Student: Which surface of the target does this nanobody cover?

Tutor: Mostly a face of β-strands, with neighbouring loop residues, on putative copper-exporting P-type ATPase A from Methanosarcinaceae, possibly a single domain of it. Every structure and binding effect here comes from computation, not experiment.

Student: Here are the sequences, each numbered sequentially.

Target: MTQEIININGMMCGHCQATVEKAIKAVKGVKNVKVDLEKKQAAVEYDDAATDMSKIKKAVTDAGYEVVV

Starting binder: QVQLVESGGGLVQAGGSLTLSCVASGRTDSLENMGWFRQAPGKEREFVAAIILVFDSPNYADSVKGRFTISRDDAKNTVYLQMNSLKPEETAVYYCAASLHINYRRLRREPDYWGQGTQVTVSS

A model of the two together, with the target as the first chain:
């Protein structure tokens, strides 16, 4: 299991939080996700044999939110 | 700055149980991971257990799996290590550790903060 923090712009409310959490959780191999609106971050736990951060970040951008480096 | 203070160490007979506590103070909102290491006399410090705070996800060394339980009380910024079925070879100084990084491998290699340690002695 690997854990990472993703910085995300454009999350303004609880609806955005739920949308991003669903998008990330739908990626095969993602085990846990928690979005923090105040910190503008998503904490993610995933199986690095099944997925990687590139696919998870793509899920965030496909949902309409900017991933900050 | 984060300060970690351990408590709960002491003398226990083999097969017995002990609970260690670690209280974090200071800028604790940045902590992502907390855990325990131990160092027996003449040995290198070794990882025992850790918990990823945001997920409540525990990780254990193989040698303690099934006997030790790590948990936390978020309201008190406190992490606990419940140690059951203790063996004499588990006599060591137990150190609380914490990391600013969520990845548990970073905690295992180079924690950002250390406590002072608490002595656990398991007698035959």
């Amino acid at each position: 299991m690997t854990q990472e923090i993703i910085n995300i712009n454009g999350m303004m409310c609880g609806h955005c939080q739920a949308t991003v959490e669903k998008a990330i959780k739908a990626v095969k191999g993602v085990k846990n996700v928690k979005v923090d609106l105040e910190k503008k971050q998503a904490a993610v736990e995933y199986d690095d044999a099944a997925t990687d951060m590139s696919k998870i970040k793509k899920a965030v951008t496909d949902a309409g939110y900017e991933v900050v480096v | 700055q984060v300060q970690l203070v351990e408590s709960g160490g002491g003398l226990v007979q083999a097969g017995g149980s002990l609970t260690l506590s670690c209280v974090a103070s200071g800028r604790t909102d940045s902590l992502e991971n907390m855990g325990w290491f131990r160092q027996a006399p003449g040995k290198e410090r070794e990882f025992v257990a850790a918990i990823i705070l945001v997920f409540d996800s525990p990780n254990y060394a193989d040698s303690v799996k099934g006997r030790f339980t790590i948990s936390r009380d978020d309201a008190k910024n406190t992490v606990y290590l419940q140690m059951n079925s203790l063996k004499p070879e588990e006599t060591a100084v137990y150190y609380c550790a914490a990391s600013l990084h969520i990845n548990y491998r970073r905690l295992r290699r180079e924690p950002d903060y250390w406590g002072q340690g608490t002595q656990v002695t398991v007698s035959s």

Where do they meet?

Tutor: In the binder's CDR1, D29 makes a backbone hydrogen bond with target K39. In CDR2, I52 rests on target Q3, V54 on K34, and F55 across N32, V33, A43, V44 and E45. In CDR3, I102 lies against target Q3, E4 and I5, and Y104 makes a backbone hydrogen bond with Q3. Each mutant edits the binder and is compared with the parent, the best design so far.

Student: What is the expected outcome of V54A with Y104Q?

Tutor: Binding is likely impaired. Alanine offers less surface to target K34, and glutamine removes the ring at binder 104. The mutant has no reliable pose, and either edit could be responsible.

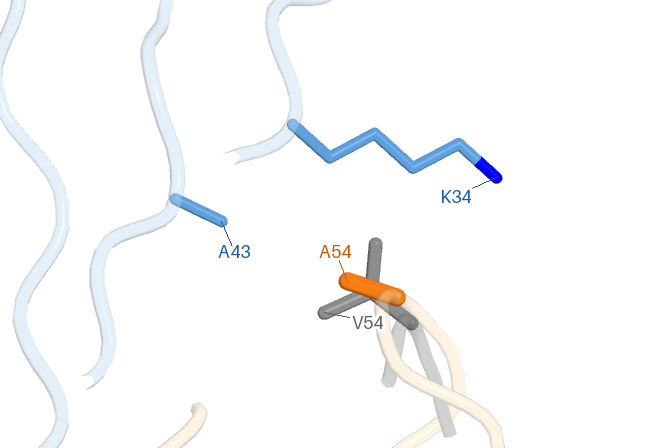
V54A near target K34 and A43, with the old side chain gray, the new one orange and target residues blue. Here and below, any dashes link polar atoms that lie close in one sampled model; the description keeps to bonds found in a majority of the models.

Student: Good or bad for binding: D29S with S57G?

Tutor: Bad, by prediction. Binder D29 bonds to target K39, while S57 in CDR2 only grazes target N32 and E45. Losing a negative charge near lysine or loosening CDR2 with glycine might matter, but the mutant's placement is too uncertain to tell.

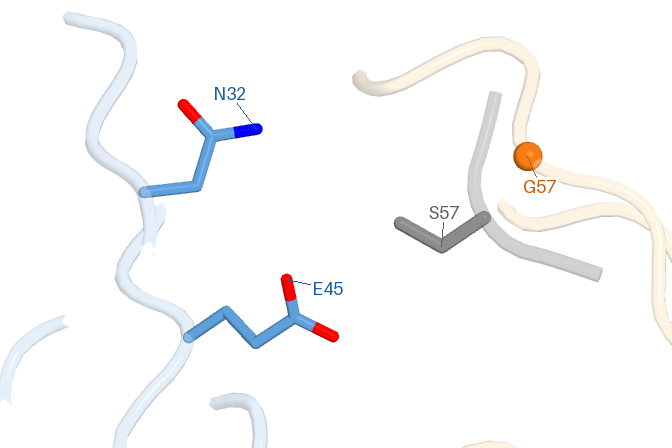
S57G near target N32 and E45.

Student: Are F55L and N103S together expected to increase affinity?

Tutor: No, a decrease is expected, with no dependable pose. Leucine may cover the target's strands less fully than the flat F55 ring. Binder N103 in CDR3 only brushes target T2 and Q3, though this pair cannot separate the effects.

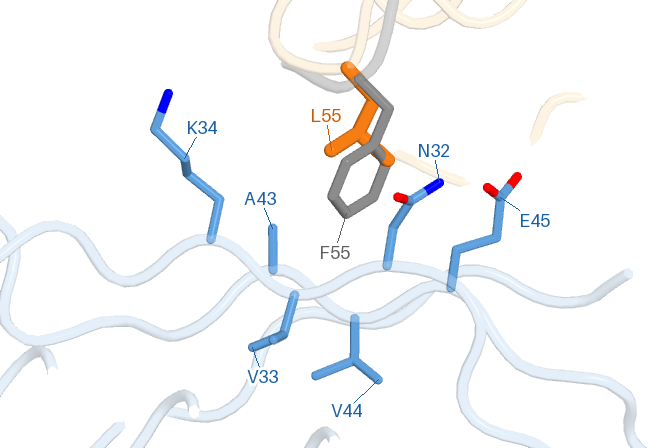
F55L, overlaid on the parent's pose, with target N32, V33, K34, A43, V44 and E45.

Student: Should V54Y, I102D and Y104H go into affinity maturation?

Tutor: No, in the model they seem to undermine binding, and docking becomes uncertain. Tyrosine adds bulk beside target K34, histidine changes the ring near Q3, and aspartate puts a negative charge where I102 packs against E4 and I5. Any could contribute.

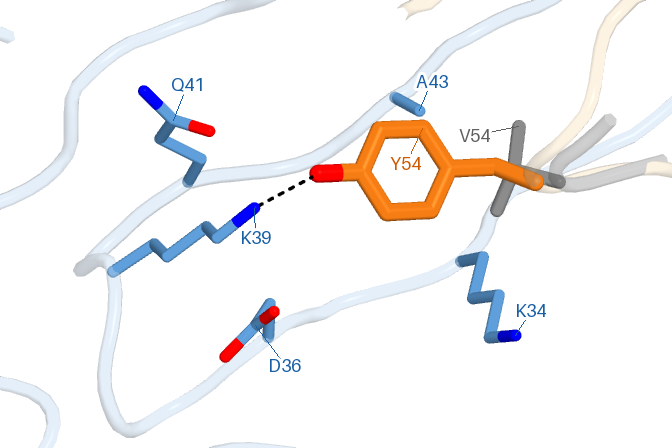
V54Y with target K34, D36, K39, Q41 and A43.

Student: What do F55E and N103L do to binding?

Tutor: They are predicted to impair it, leaving no trustworthy pose. Glutamate brings charge to a patch containing target V33, A43 and the acidic E45, plausibly a poor match. Leucine also removes a polar group near target T2.

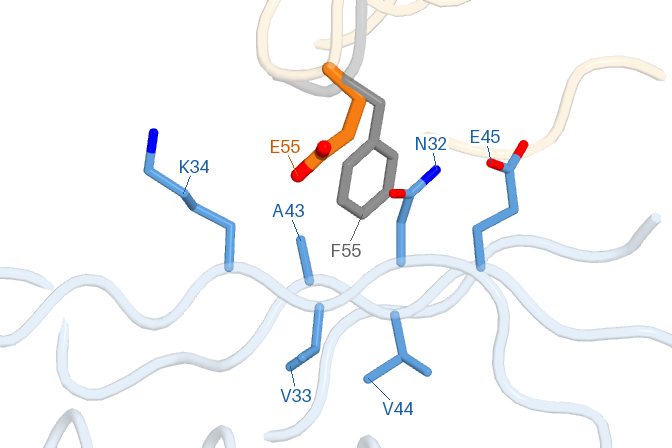
F55E, overlaid on the parent's pose, with target N32, V33, K34, A43, V44 and E45.

Student: How is I52L expected to compare with the parent?

Tutor: It likely binds less well. Binder I52 packs against target Q3, and with leucine the model finds no convincing arrangement. Both side chains are hydrophobic and equal in size, so the position of the branch probably matters.

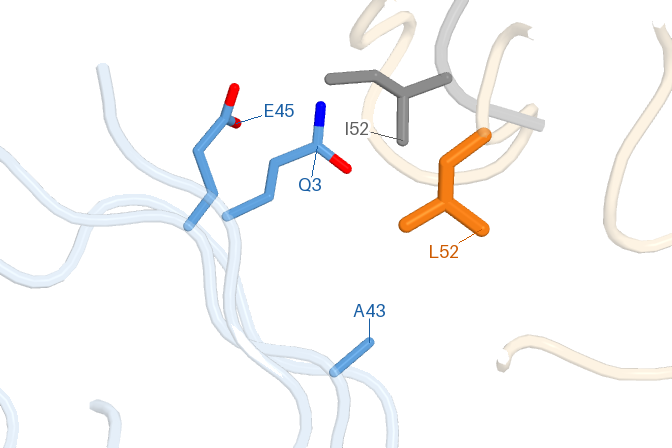
I52L with target Q3, A43 and E45.

Student: Good or bad: I102L, N103L and Y104R?

Tutor: Predicted to be bad. These edits change shape, polarity and charge along the CDR3 stretch facing target T2 through I5. Without a credible pose, I cannot apportion the loss.

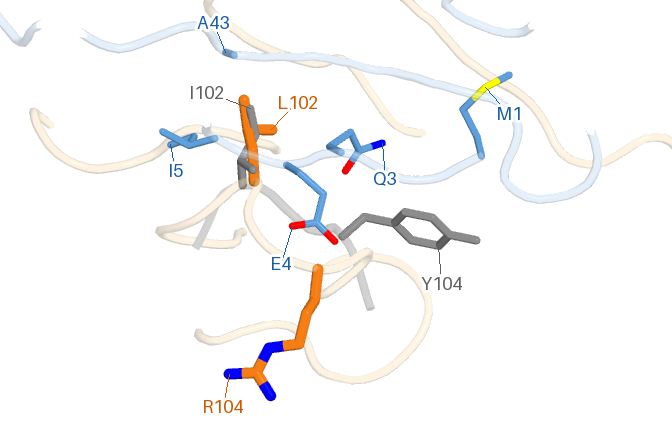
I102L and Y104R with target M1, Q3, E4, I5 and A43.

Student: Is S30W expected to increase affinity?

Tutor: No real change is expected. Serine at this CDR1 position has no lasting target contact, whereas tryptophan lies against target K39. A ring can suit lysine's long carbon chain, but the added contact brings no clear gain. The parent remains the starting design.

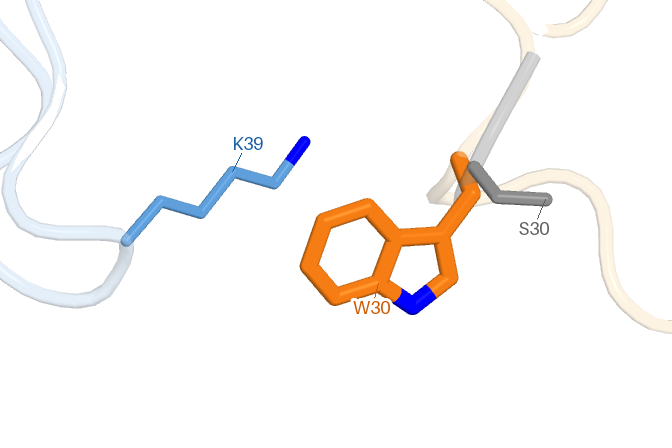
S30W beside target K39.

Student: Should I102L alone go into maturation?

Tutor: No, it seems to weaken predicted binding, and the pose becomes unreliable. Isoleucine's branch near the backbone may fit target Q3, E4 and I5 better. This edit alone could also explain the loss in the triple mutant containing it.

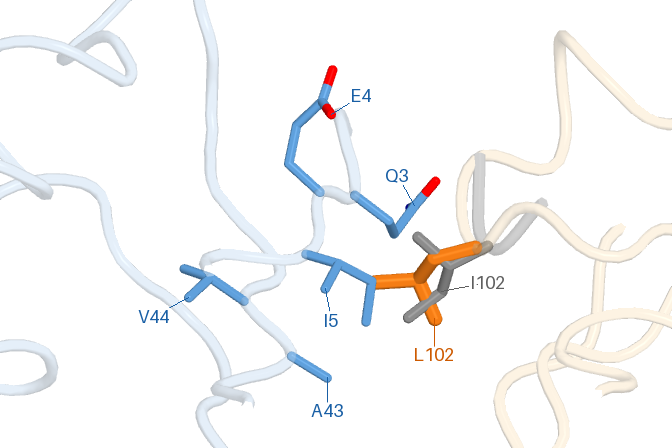
I102L with target Q3, E4, I5, A43 and V44.

Student: What do D29N and E32Y do?

Tutor: They enhance predicted binding, and this mutant becomes the parent. Binder N29 keeps the backbone bond to target K39, so that bond needs no negative charge. Binder E32 in CDR1 hardly reaches target I5, whereas Y32 packs against it and hydrogen-bonds to target Q41. Binder I102 also gains contact with target A43. Tyrosine, with its nonpolar ring and polar tip, is the plausible contributor, though it is not isolated.

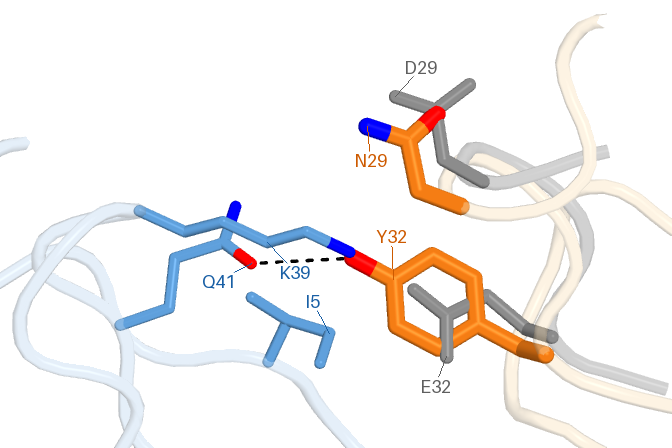
E32Y and D29N with target I5, K39 and Q41.

Student: What is the expected outcome of L107F?

Tutor: Binding is likely improved, so F107 joins the parent. Neither leucine nor phenylalanine at this CDR3 position touches the target consistently, and the contacts do not explain the gain.

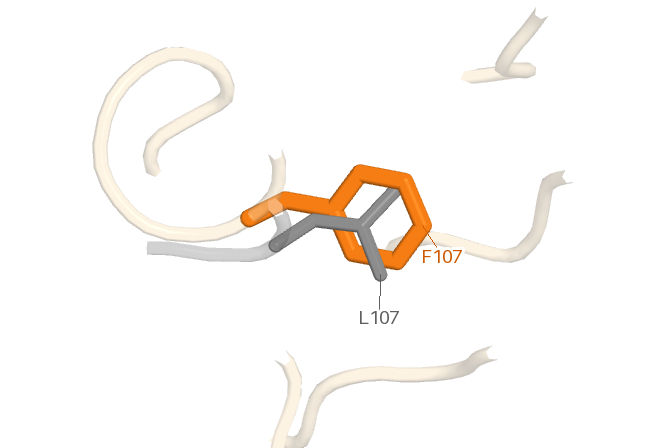
L107F, with no target residue close enough to draw.

Student: Good or bad on this parent: S30W?

Tutor: Neither, by prediction. Tryptophan again rests on target K39 where serine makes no stable contact, and again the extra packing makes little difference. The parent is unchanged.

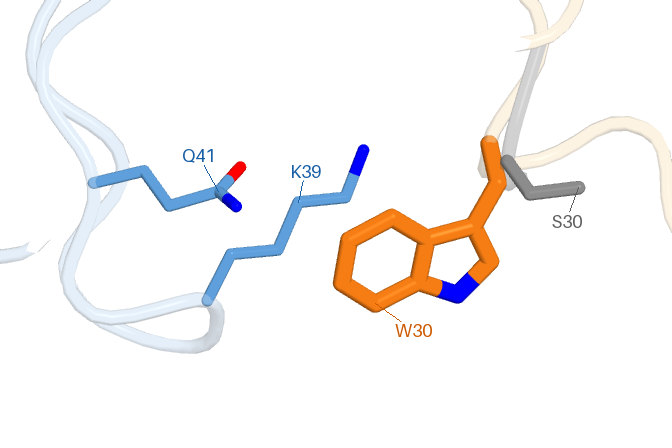
S30W with target K39 and Q41.

Student: Are Y32D, F55Y and Y104I expected to increase affinity?

Tutor: No, a large decrease is expected, with no reliable placement. Aspartate removes the ring spanning target I5 and Q41. Tyrosine adds a hydroxyl where F55 covers the strands, now including target K34, and isoleucine changes the residue bonding to target Q3. With three contact sites altered, the cause stays unresolved.

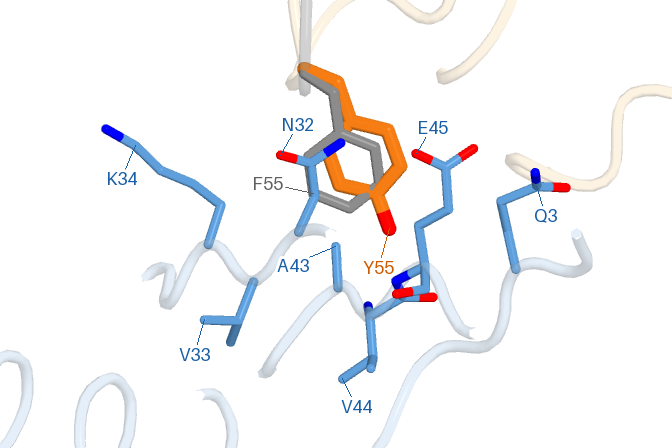
F55Y, overlaid on the parent's pose, with target Q3, N32, V33, K34, A43, V44 and E45.

Student: Should N103S, R105E and E110Y go into maturation?

Tutor: They are optional, since modelled binding seems unaffected, and the parent stays. Here binder N103 hydrogen-bonds to target T2, while serine merely skims Q3. Binder R105 loses its faint contact with target M1 and D48, and position 110 stays out of steady contact. These CDR3 interactions look dispensable, unless the edits offset each other.

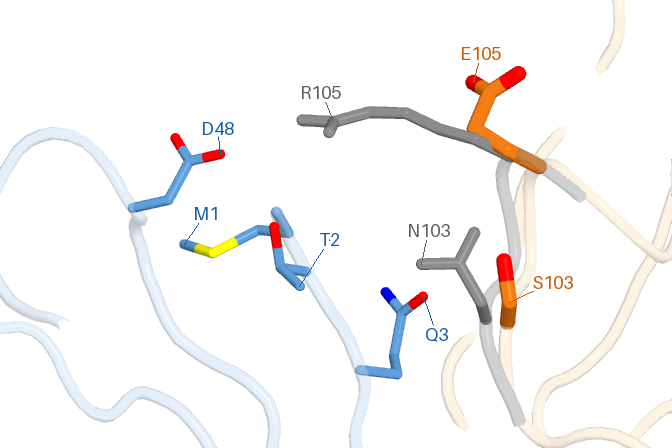
N103S and R105E with target M1, T2, Q3 and D48.

Student: What do S30W, S57R and Y104E do?

Tutor: They enhance predicted binding, and all three enter the parent. Binder S57 only grazes target N32, whereas the longer, positive R57 packs against target E45 and forms a salt bridge with it. W30 again covers target K39. Binder E104 keeps the backbone bond to target Q3 and adds packing there, but brings a like charge near E45. Since S30W alone looks neutral, the salt bridge is an attractive explanation, though neither R57 nor E104 is isolated.

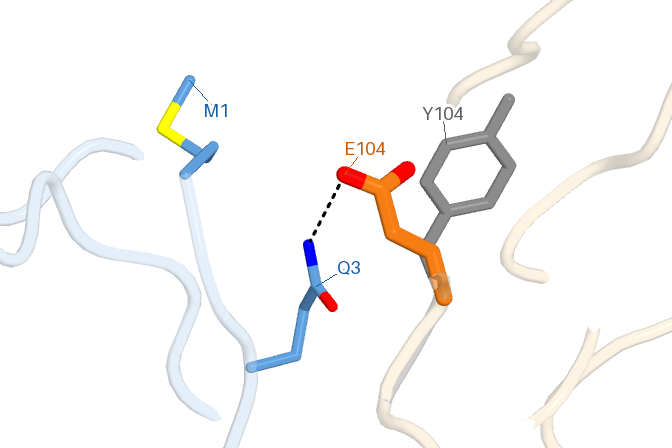
Y104E with target M1 and Q3.

Student: How is R109E expected to compare with the parent?

Tutor: Binding is likely comparable. Neither residue at this CDR3 position holds a target contact, which may be why reversing the charge matters little. The parent keeps R109.

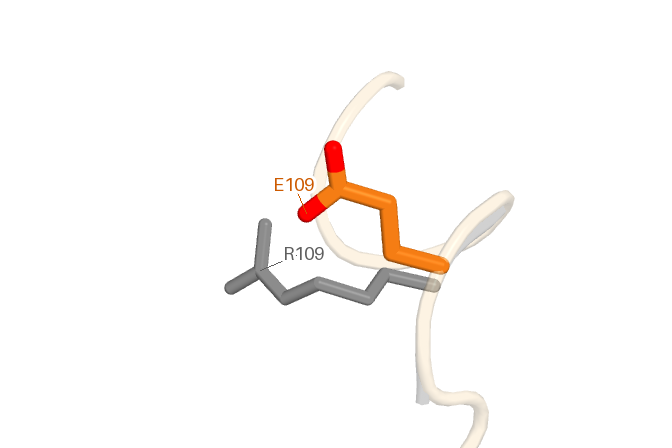
R109E, with no target residue close enough to draw.

Student: Which design is best overall?

Tutor: The one carrying D29N, S30W, E32Y, S57R, Y104E and L107F. It is predicted to bind far better than the start, with moderate confidence in its interface.

Final binder: QVQLVESGGGLVQAGGSLTLSCVASGRTNWLYNMGWFRQAPGKEREFVAAIILVFDRPNYADSVKGRFTISRDDAKNTVYLQMNSLKPEETAVYYCAASLHINERRFRREPDYWGQGTQVTVSS

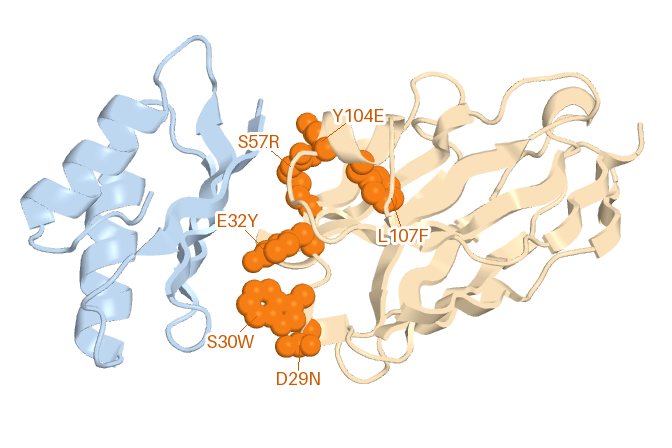
The final complex, with the target pale blue, the binder pale orange and side chains that differ from the start as orange spheres.

Student: What does this target want from a binder?

Tutor: The predictions favor a closely fitted hydrophobic centre: isoleucine at binder 52 against target Q3, and at 102 against Q3, E4, I5 and A43. They also favor keeping V54 on target K34 and A43, and F55 across the strands, although those two only change alongside other edits.

Around that centre, the favored design has tyrosine at binder 32 for target I5 and Q41, arginine at 57 for E45, and backbone bonds from 29 to K39 and from 104 to Q3. Position 104 can work without a ring, W30 adds little alone, and F107 helps for reasons the contacts do not reveal.

The predictions argue against leucine at binder 52 or 102, conservative as it looks. More tentatively, they disfavor resizing V54, replacing F55, and putting acidic side chains at 32, 55 or 102.